# Substitutions in an antibody Fv directed at a Chitinophaga LytTR-type domain

The target is an HTH LytTR-type domain-containing protein from Chitinophaga, and the sequence shown may be only one domain of it.

Target sequence: MLKLASFYTSWEGQSTRIALEELMFVEIMEDSCVLHLEDSRVMSDNGAEKIMSYLPEDSFLRVRHKYMINLKYVTDINEDYVYVGTIRIALRSRVQRMN

Starting design: VH: EVQLLESGGGLVRPGGSLRLSCAASEFTFDDYLMVWVRQAPGKGLEWVSAINGIGSLTYYADSVKSRFTISRDNSKNTLYLQMNSLRAEDTAVYYCARPSSDISLYIDLWGRGTLVTVSS VL: QSVLTQPPSVSAAPGQKVAVSCSGSSSNFGTLVISWYQQLPGTAPKLLIYDNNKRPSGIPDRFSGSKSGTSATLGITGLQTGDEADYYCGTTKKKTGETVFGGGTRLTVL

Folding the sequences together gives this model.
């Protein structure tokens, strides 16, 4: 049984509550993250390590140091891509892709 | 030029059916989510339906669910909307539209639209 | 019914500036990502602003977007008679690809 929780994050001094059940994926930036919800996004001045500390490890997939994907929202996966709702995320960033 | 071109609109009686087509050119069609957006005469824009790039997932507005079927043929670069059990309130210009491949999915390309008139 | 509210009309004289507002009814408005579309009379909509404040190639810088926690604003300066159009704000849900549009604002250039 996974007990879904929420956490608070901040951006430029403003606090926002994030419900884990609505968090589709996290986009990792240099010193910050973008938290992508179902119909919105939330900027966070927390880095990847801090954001990961809020996330259940068995519910999120880390992709190439760039994304943390909520497995609840994965709709399909193949060797090249993972599909999160209507978003397509490349699984490989350095593989020679000729097309 | 990157383009979307709709066809198949026309006059139909209530309870009838129409199939809209949208030909895409000059972009990699199967990389993109595609949507239909309609606009009733003198009214605003209303999202109707979406289909993912590979065609495995479809979504519908509640007002059209079970009556409309979105589909795509990626080998022909063509999007379709099968409209059944048409009602007067379905009268609108129907736009084929392409959300960007960007995460925010803003609609960066619109077709010219095709008019569907449902009238007795 | 739209969750994004726009005034039905605005007007200003050629050469002046105008603002078109777009507001939501929820505390989550500040987290939405807003796009703006221009629909000239008798034509299809065209993307004008994306990601709250970015212009696609070919859109002149007299069109601008801004967003606060409670509203988004399309700003148009140096108004021209060719700017007379309907303007829609919109936001797209990543889960389904649904775009929720505002009701539209008719700009008249007098």
């Amino acid at each position: 049984m996974l007990k879904l929780a929420s956490f608070y994050t901040s951006w430029e001094g403003q606090s926002t509550r994030i419900a884990l059940e609505e968090l589709m994926f996290v986009e990792i930036m240099e010193d910050s993250c973008v938290l992508h919800l179902e119909d919105s996004r939330v900027m966070s001045d927390n880095g990847a390590e801090k954001i990961m500390s809020y996330l259940p490890e068995d519910s999120f997939l880390r992709v190439r140091h760039k994304y943390m994907i909520n497995l609840k929202y994965v709709t399909d996966i193949n060797e090249d891509y993972v599909y999160v709702g209507t978003i397509r995320i490349a699984l490989r960033s350095r593989v020679q892709r000729m097309n | 030029e990157v383009q979307l071109l709709e066809s198949g609109g026309g006059l139909v009686r209530p309870g009838g059916s129409l199939r809209l087509s949208c030909a895409a050119s000059e972009f990699t069609f199967d990389d993109y989510l595609m949507v239909w957006v309609r606009q009733a005469p003198g009214k605003g824009l209303e999202w109707v339906s979406a289909i993912n790039g590979i065609g495995s997932l479809t979504y519908y507005a509640d007002s059209v669910k079970s009556r409309f079927t979105i589909s795509r043929d990626n080998s022909k670069n063509t999007l379709y909307l099968q409209m059944n059990s048409l009602r007067a309130e379905d009268t609108a210009v129907y736009y084929c539209a392409r959300p960007s491949s960007d995460i925010s999915l803003y609609i960066d390309l619109w077709g010219r639209g095709t008019l569907v008139t449902v009238s007795s | 019914q739209s969750v994004l509210t726009q005034p039905p009309s605005v007007s200003a004289a050629p050469g002046q500036k105008v603002a078109v507002s777009c507001s939501g009814s929820s505390s989550n408005f500040g987290t939405l990502v807003i796009s703006w579309y221009q629909q000239l009379p008798g034509t299809a909509p065209k993307l004008l602003i994306y990601d709250n404040n970015k212009r696609p190639s070919g859109i002149p810088d007299r069109f601008s977007g801004s967003k606060s926690g409670t509203s988004a604003t399309l700003g148009i300066t140096g108004l021209q008679t060719g700017d007379e159009a309907d303007y829609y704000c919109g936001t797209t849900k990543k889960k389904t690809g649904e775009t929720v549009f505002g009701g539209g604002t008719r700009l008249t250039v007098l």

Heavy-chain (HC) and light-chain (LC) residues are numbered sequentially along each chain, and residues without either label belong to the target. All structures and outcomes here are model predictions, so experiments might show something different.

The starting Fv sits against several target strands and their connecting loops. From CDR-L3, LC Lys94 lies along Met24, His36 and Ile87 and hydrogen-bonds to the backbone of Leu37 and Ser40, while its own backbone pairs with Glu38 and Thr86. CDR-L1 follows the stretch from Asp39 to Val42.

In CDR-H3, HC Ile103 covers Phe25, His36 and Ile87, and HC Leu105 also meets Ile87. HC Leu33 and HC Tyr59 rest on Thr86, HC Leu57 touches Thr75, and HC Asp31 forms a salt bridge with Arg88. Each candidate is made from the parent sequence, meaning the best design so far, and compared with it.

## LC Leu32 to Phe and LC Asp51 to Tyr

Predicted affinity following these substitutions turns out lower, and they are dropped. In the parent, LC Leu32 rests on Asp39 and LC Asp51 grazes Arg41. The candidate cannot be placed reliably, so its contacts are unknown. Added bulk or the loss of an acid near Arg41 could be responsible.

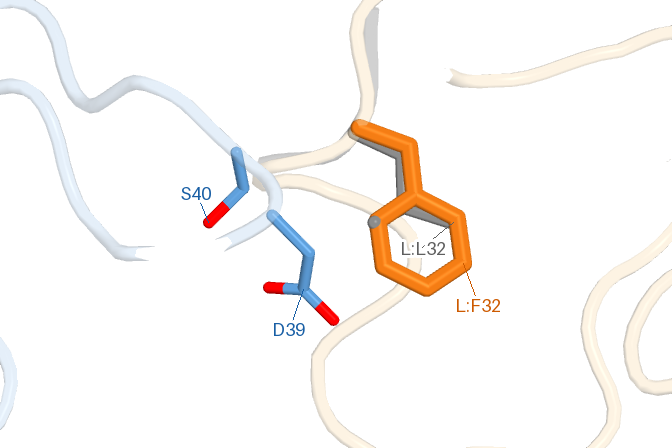
LC Leu32 to Phe, overlaid on the parent's pose near Asp39 and Ser40, with the old side chain gray, the new one orange and target residues blue. Each close-up shows one of several predicted models, with close polar atoms joined by dashes; the discussion ignores those that don't recur across predictions.

## HC Asp31 to Lys and LC Lys94 to Thr

The short version for this pair: likely no change in binding, so the parent stays. HC Lys31 replaces the salt bridge with a like charge beside Arg88. LC Thr94 keeps Met24 and Ile87 but loses His36 and most of the hydrogen bonding. New contacts may compensate, including a backbone hydrogen bond from LC Lys95 to Glu38.

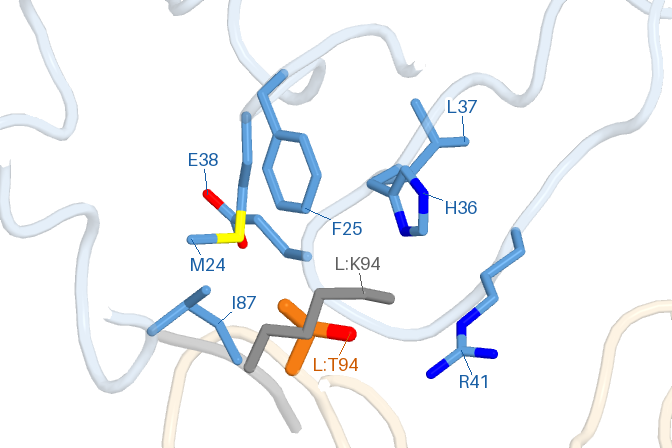
LC Lys94 to Thr, with Met24, His36, Leu37, Glu38 and Ile87.

## LC Leu32 to Phe and LC Lys95 to Arg

In silico, this candidate's affinity is on par with the parent's, and it is set aside. LC Phe32 only brushes Asp39. LC Arg95 keeps a positive charge beside Glu38, loses Tyr73 and gains a backbone hydrogen bond with Thr86. Tolerance of LC Phe32 here casts suspicion on LC Tyr51 in the earlier pair, without proving it responsible.

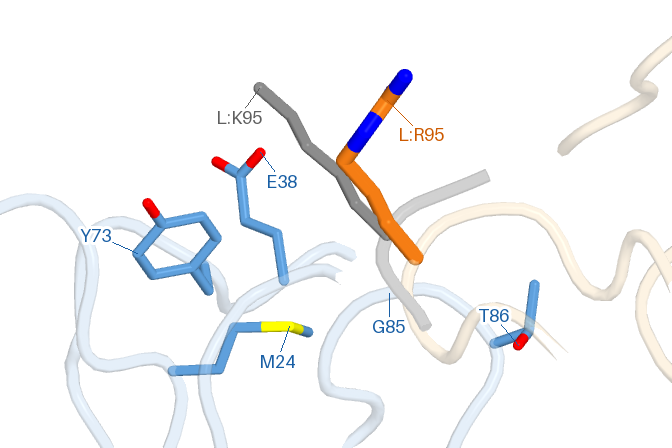
LC Lys95 to Arg, with Glu38, Tyr73 and Thr86.

## LC Thr31 to Ile

Against the target, the Ile form is predicted to perform worse than the parent, which is kept. LC Thr31 in CDR-L1 hydrogen-bonds to Ser40, pairs backbone to backbone with Arg41 and touches Val42. The candidate has no dependable pose. A larger, nonpolar branched side chain may fit poorly so close to the target's backbone.

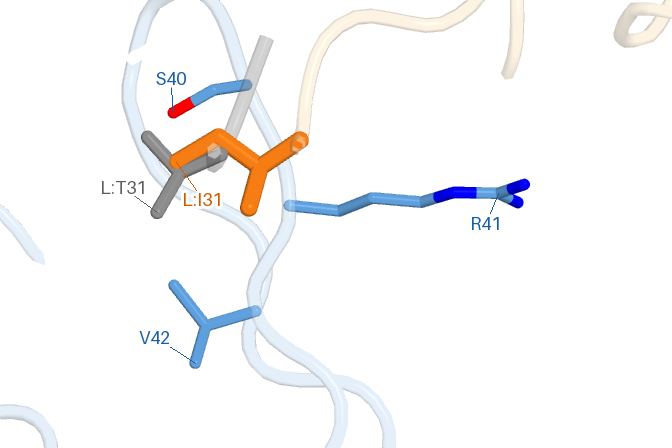
LC Thr31 to Ile, with Ser40, Arg41 and Val42.

## LC Thr31 to Ser

In this binder, Ser boosts predicted binding, and the candidate becomes the parent sequence. The backbone hydrogen bond with Arg41 survives, while the Ser40 bond and Val42 contact disappear. Contacts alone do not explain the gain. Since Thr and Ile both branch at the beta carbon, removing that branch may let the backbones meet more comfortably.

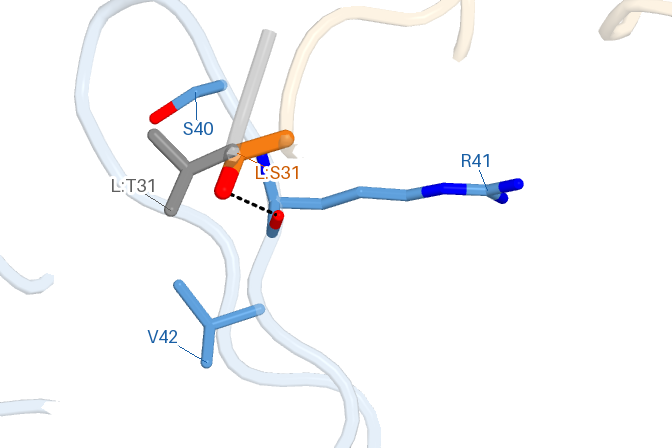
LC Thr31 to Ser, beside Ser40, Arg41 and Val42.

## HC Asp31 to Ser and LC Asn28 to Asp

For modelled binding, this pair is very harmful and is discarded. It removes the acid that pairs with Arg88 and adds one where LC Asn28 skims Asp39 and Ser40. No reliable pose emerges. Repulsion from Asp39 is plausible, especially as an earlier candidate tolerated losing the salt bridge, but neither substitution is isolated.

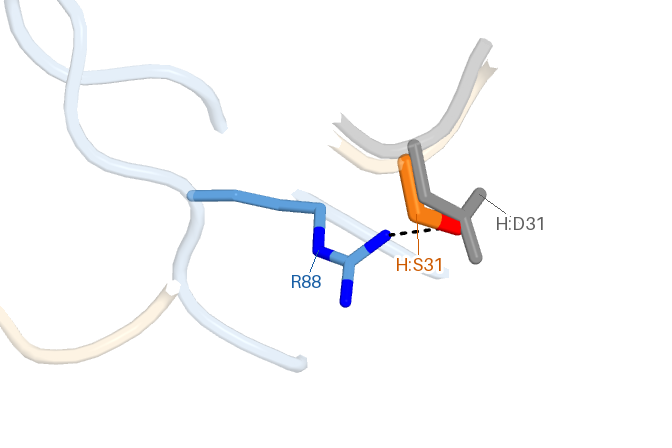
HC Asp31 to Ser, with Arg88.

## HC Leu57 to Ile and LC Lys93 to His

Computed affinity following these substitutions is essentially unchanged, and the parent stands. HC Ile57 still rests on Thr75, and LC His93 still lies against Asp39, though probably with less positive charge. HC Ser56 gains a hydrogen bond to Asp76, with no evident net benefit.

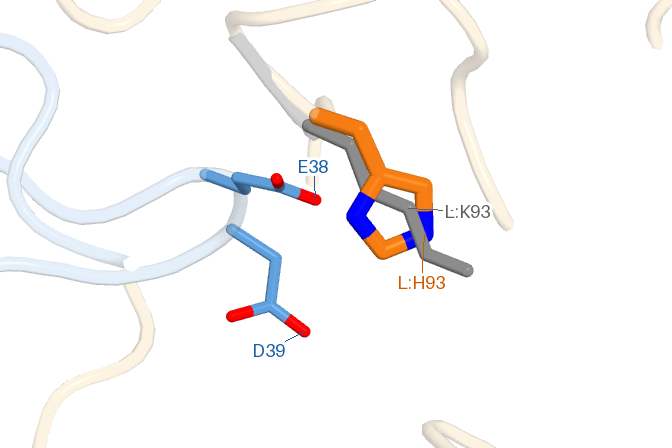
LC Lys93 to His, with Glu38 and Asp39.

## HC Leu57 to Asn

The short version for Asn: likely much better binding, and it is carried forward. Leu pressed against Thr75, whereas Asn only grazes Thr75 and Asp76. Elsewhere in CDR-H2, HC Ile54 gains contact with Tyr83 and HC Ser56 hydrogen-bonds to Asp76.

A polar side chain may suit this polar surface better than Leu or Ile, letting the loop settle. The HC Ser56 bond alone is an unlikely explanation, since it also appeared in the previous candidate.

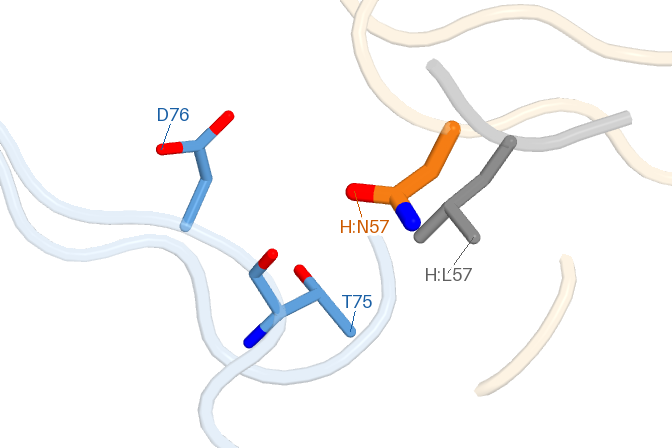
HC Leu57 to Asn, with Thr75 and Asp76.

## LC Val33 to Tyr

In silico, this candidate's affinity declines sharply, so Val stays. Both side chains lie against Arg41, and Tyr adds a hydrogen bond to it. However, LC Ser31 loses its backbone bond with Arg41, although it still touches that residue. The large ring may push the backbones out of alignment, costing more than its new bond returns.

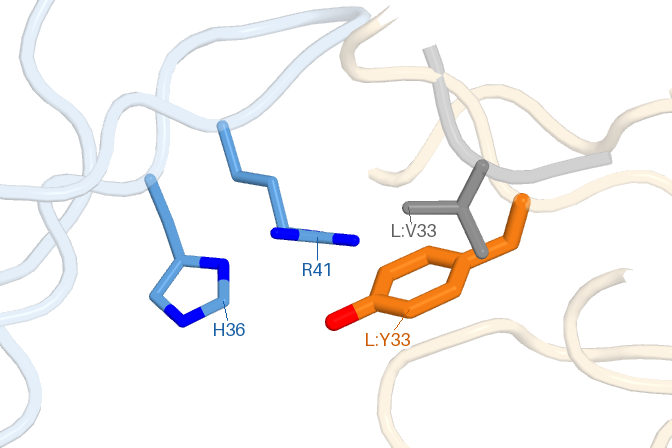
LC Val33 to Tyr, with His36 and Arg41.

## LC Lys94 to Thr

Against the target, this form is expected to perform far worse than the parent, and it is rejected. Thr keeps Met24 and the backbone bonds with Glu38 and Thr86, but loses His36, Ile87 and the bonds to Leu37 and Ser40. HC Ile103 also leaves Ile87, while HC Asn57 gains a hydrogen bond to Thr75.

Lysine's long chain and terminal amine appear well suited to reaching across nonpolar surface to backbone carbonyls. Yet Thr was tolerated alongside HC Lys31 in an earlier parent, so its cost seems to depend on context.

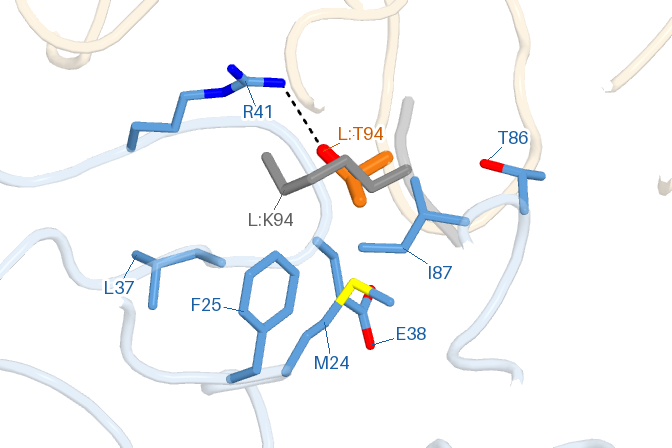
LC Lys94 to Thr, with Met24, Leu37, Glu38, Thr86 and Ile87.

## HC Ile54 to Pro and HC Ile103 to Leu

In this binder, the pair raises predicted affinity, and both substitutions enter the parent sequence. HC Pro54 keeps Tyr83 but gives up Asp76. HC Leu103 retains Phe25, His36 and Ile87 and also reaches Glu27. Proline may stiffen CDR-H2 and leucine may fit the strand surface better, but their contributions cannot be separated.

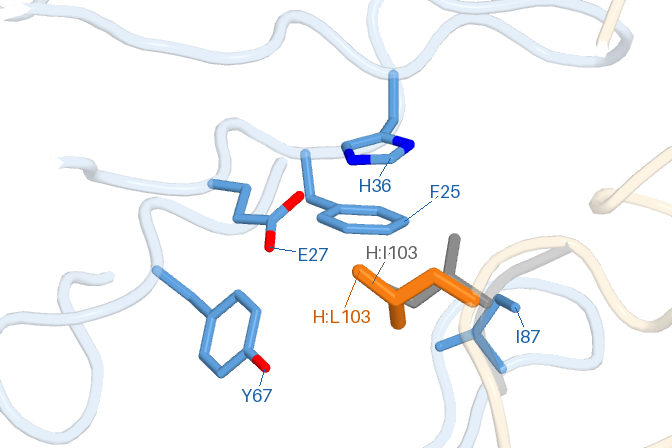
HC Ile103 to Leu, with Phe25, Glu27, His36 and Ile87.

## HC Leu103 to Phe and LC Lys94 to Leu

For predicted binding, this pair is inconsequential, so the parent remains. HC Phe103 extends its coverage to Tyr67 and Ile89, and LC Asp51 gains a salt bridge with Arg41. LC Leu94 keeps Met24, Ile87 and its backbone bonds, but loses Phe25, His36 and the bonds to Leu37 and Ser40. Gains and losses may cancel.

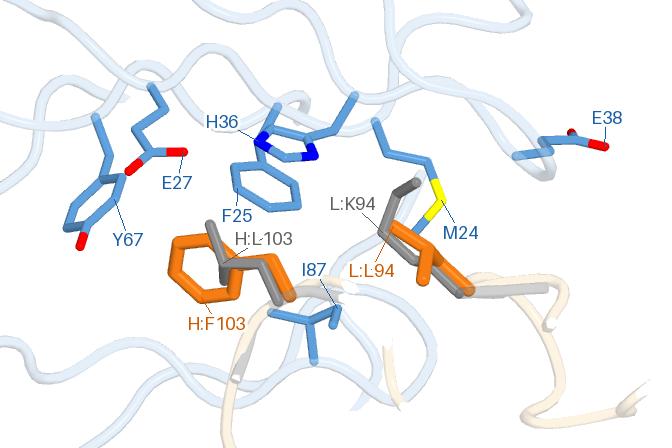
LC Lys94 to Leu and HC Leu103 to Phe, with Met24, Phe25, His36, Tyr67 and Ile87.

## LC Thr91 to Ser

Modelled affinity following this substitution turns out about the same, and Thr is retained. Either residue at this CDR-L3 position makes only glancing contact with Asp39, so the missing methyl group probably contributes little.

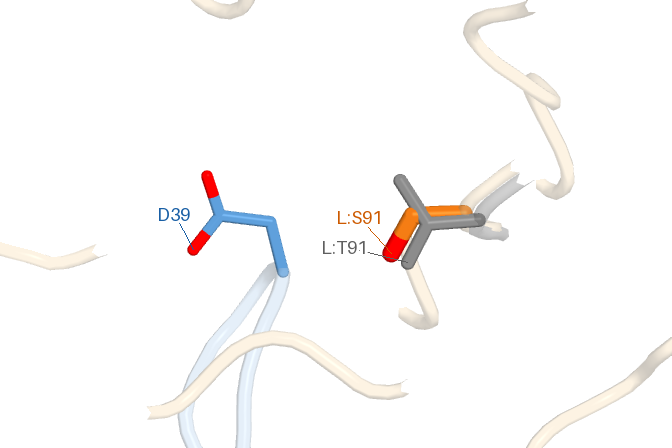
LC Thr91 to Ser, with Asp39.

## HC Pro54 to Leu

The short version for Leu: likely no change in binding, and Pro stays. Leu keeps Tyr83 and restores contact with Asp76. This suggests that proline's rigidity is not essential and that different nonpolar side chains can serve against the tyrosine ring.

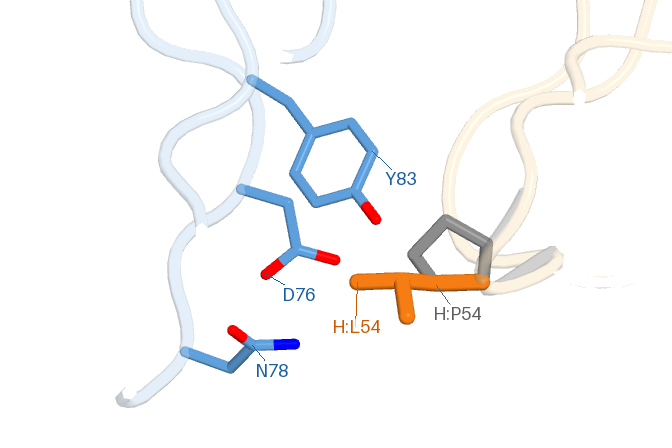
HC Pro54 to Leu, with Asp76, Asn78 and Tyr83.

## HC Leu103 to Ile and LC Ser31 to Asn

In silico, this candidate's affinity matches the parent's, and it is not adopted. HC Ile103 loses Glu27 but holds Phe25, His36 and Ile87. LC Asn31, which like Ser is polar and lacks a beta branch, preserves the backbone bond with Arg41. The Glu27 contact appears dispensable in this combination.

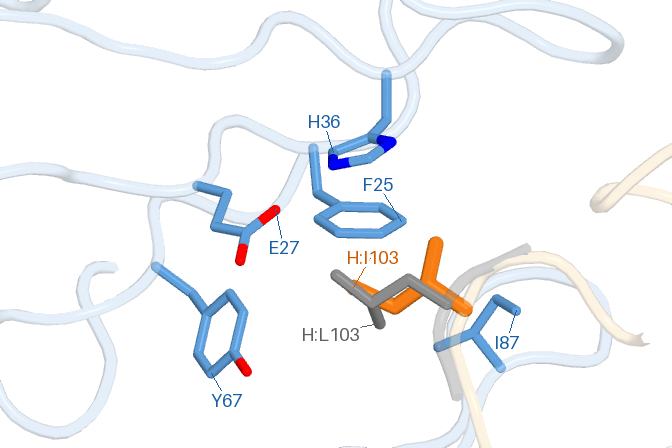
HC Leu103 to Ile, with Phe25, Glu27, His36 and Ile87.

## LC Leu32 to Thr and LC Asn52 to Asp

Against the target, this form is predicted to perform about as well as the parent, which is kept. LC Thr32 skims Asp39 and Ser40, just as Leu now does. LC Asn52 grazed Arg41, but Asp makes no lasting target contact despite its complementary charge. Both positions seem peripheral.

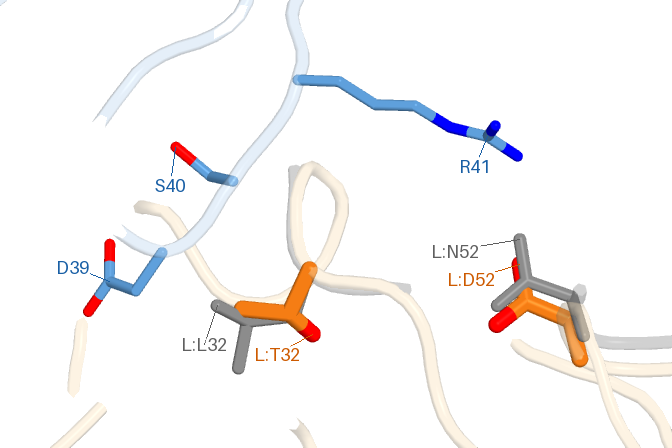
LC Leu32 to Thr and LC Asn52 to Asp, with Asp39, Ser40 and Arg41.

## The final design

The best design carries LC Thr31 to Ser, HC Leu57 to Asn, HC Ile54 to Pro and HC Ile103 to Leu. It is predicted to bind far better than the starting design, with a confidently modelled interface.

Final sequence: VH: EVQLLESGGGLVRPGGSLRLSCAASEFTFDDYLMVWVRQAPGKGLEWVSAINGPGSNTYYADSVKSRFTISRDNSKNTLYLQMNSLRAEDTAVYYCARPSSDLSLYIDLWGRGTLVTVSS VL: QSVLTQPPSVSAAPGQKVAVSCSGSSSNFGSLVISWYQQLPGTAPKLLIYDNNKRPSGIPDRFSGSKSGTSATLGITGLQTGDEADYYCGTTKKKTGETVFGGGTRLTVL

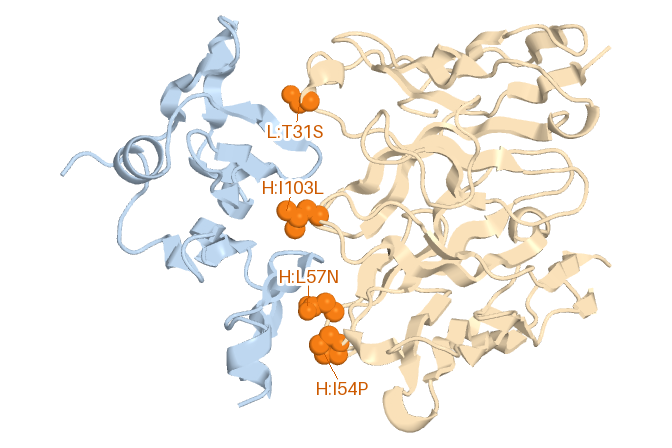
The final complex, with the target pale blue, the binder pale orange and side chains that differ from the start as orange spheres.

## What this target wants from a binder

The predictions favor Lys at LC 94, spanning Met24, Phe25, His36 and Ile87 to reach the backbone of Leu37 and Ser40. Beside it, HC 103 suits a sizeable hydrophobic residue such as Leu. At LC 31, they favor a small polar residue without a beta branch that keeps the backbone pairing with Arg41, supported by compact Val at LC 33. In CDR-H2, they favor Asn at HC 57 near Thr75 and Asp76, and Pro or Leu at HC 54 against Tyr83.

The final model also has LC Lys93 and LC Lys95 facing the acidic Glu38 and Asp39, and HC Asp31 paired with Arg88, although none is tested alone. HC Leu33, HC Tyr59 and HC Leu105 cover Thr86 and Ile87 and are never varied.

The predictions argue against Ile at LC 31, Tyr at LC 33 and Thr alone at LC 94. Less certainly, they discourage Tyr at LC 51 and an acid at LC 28, each seen only in a pair.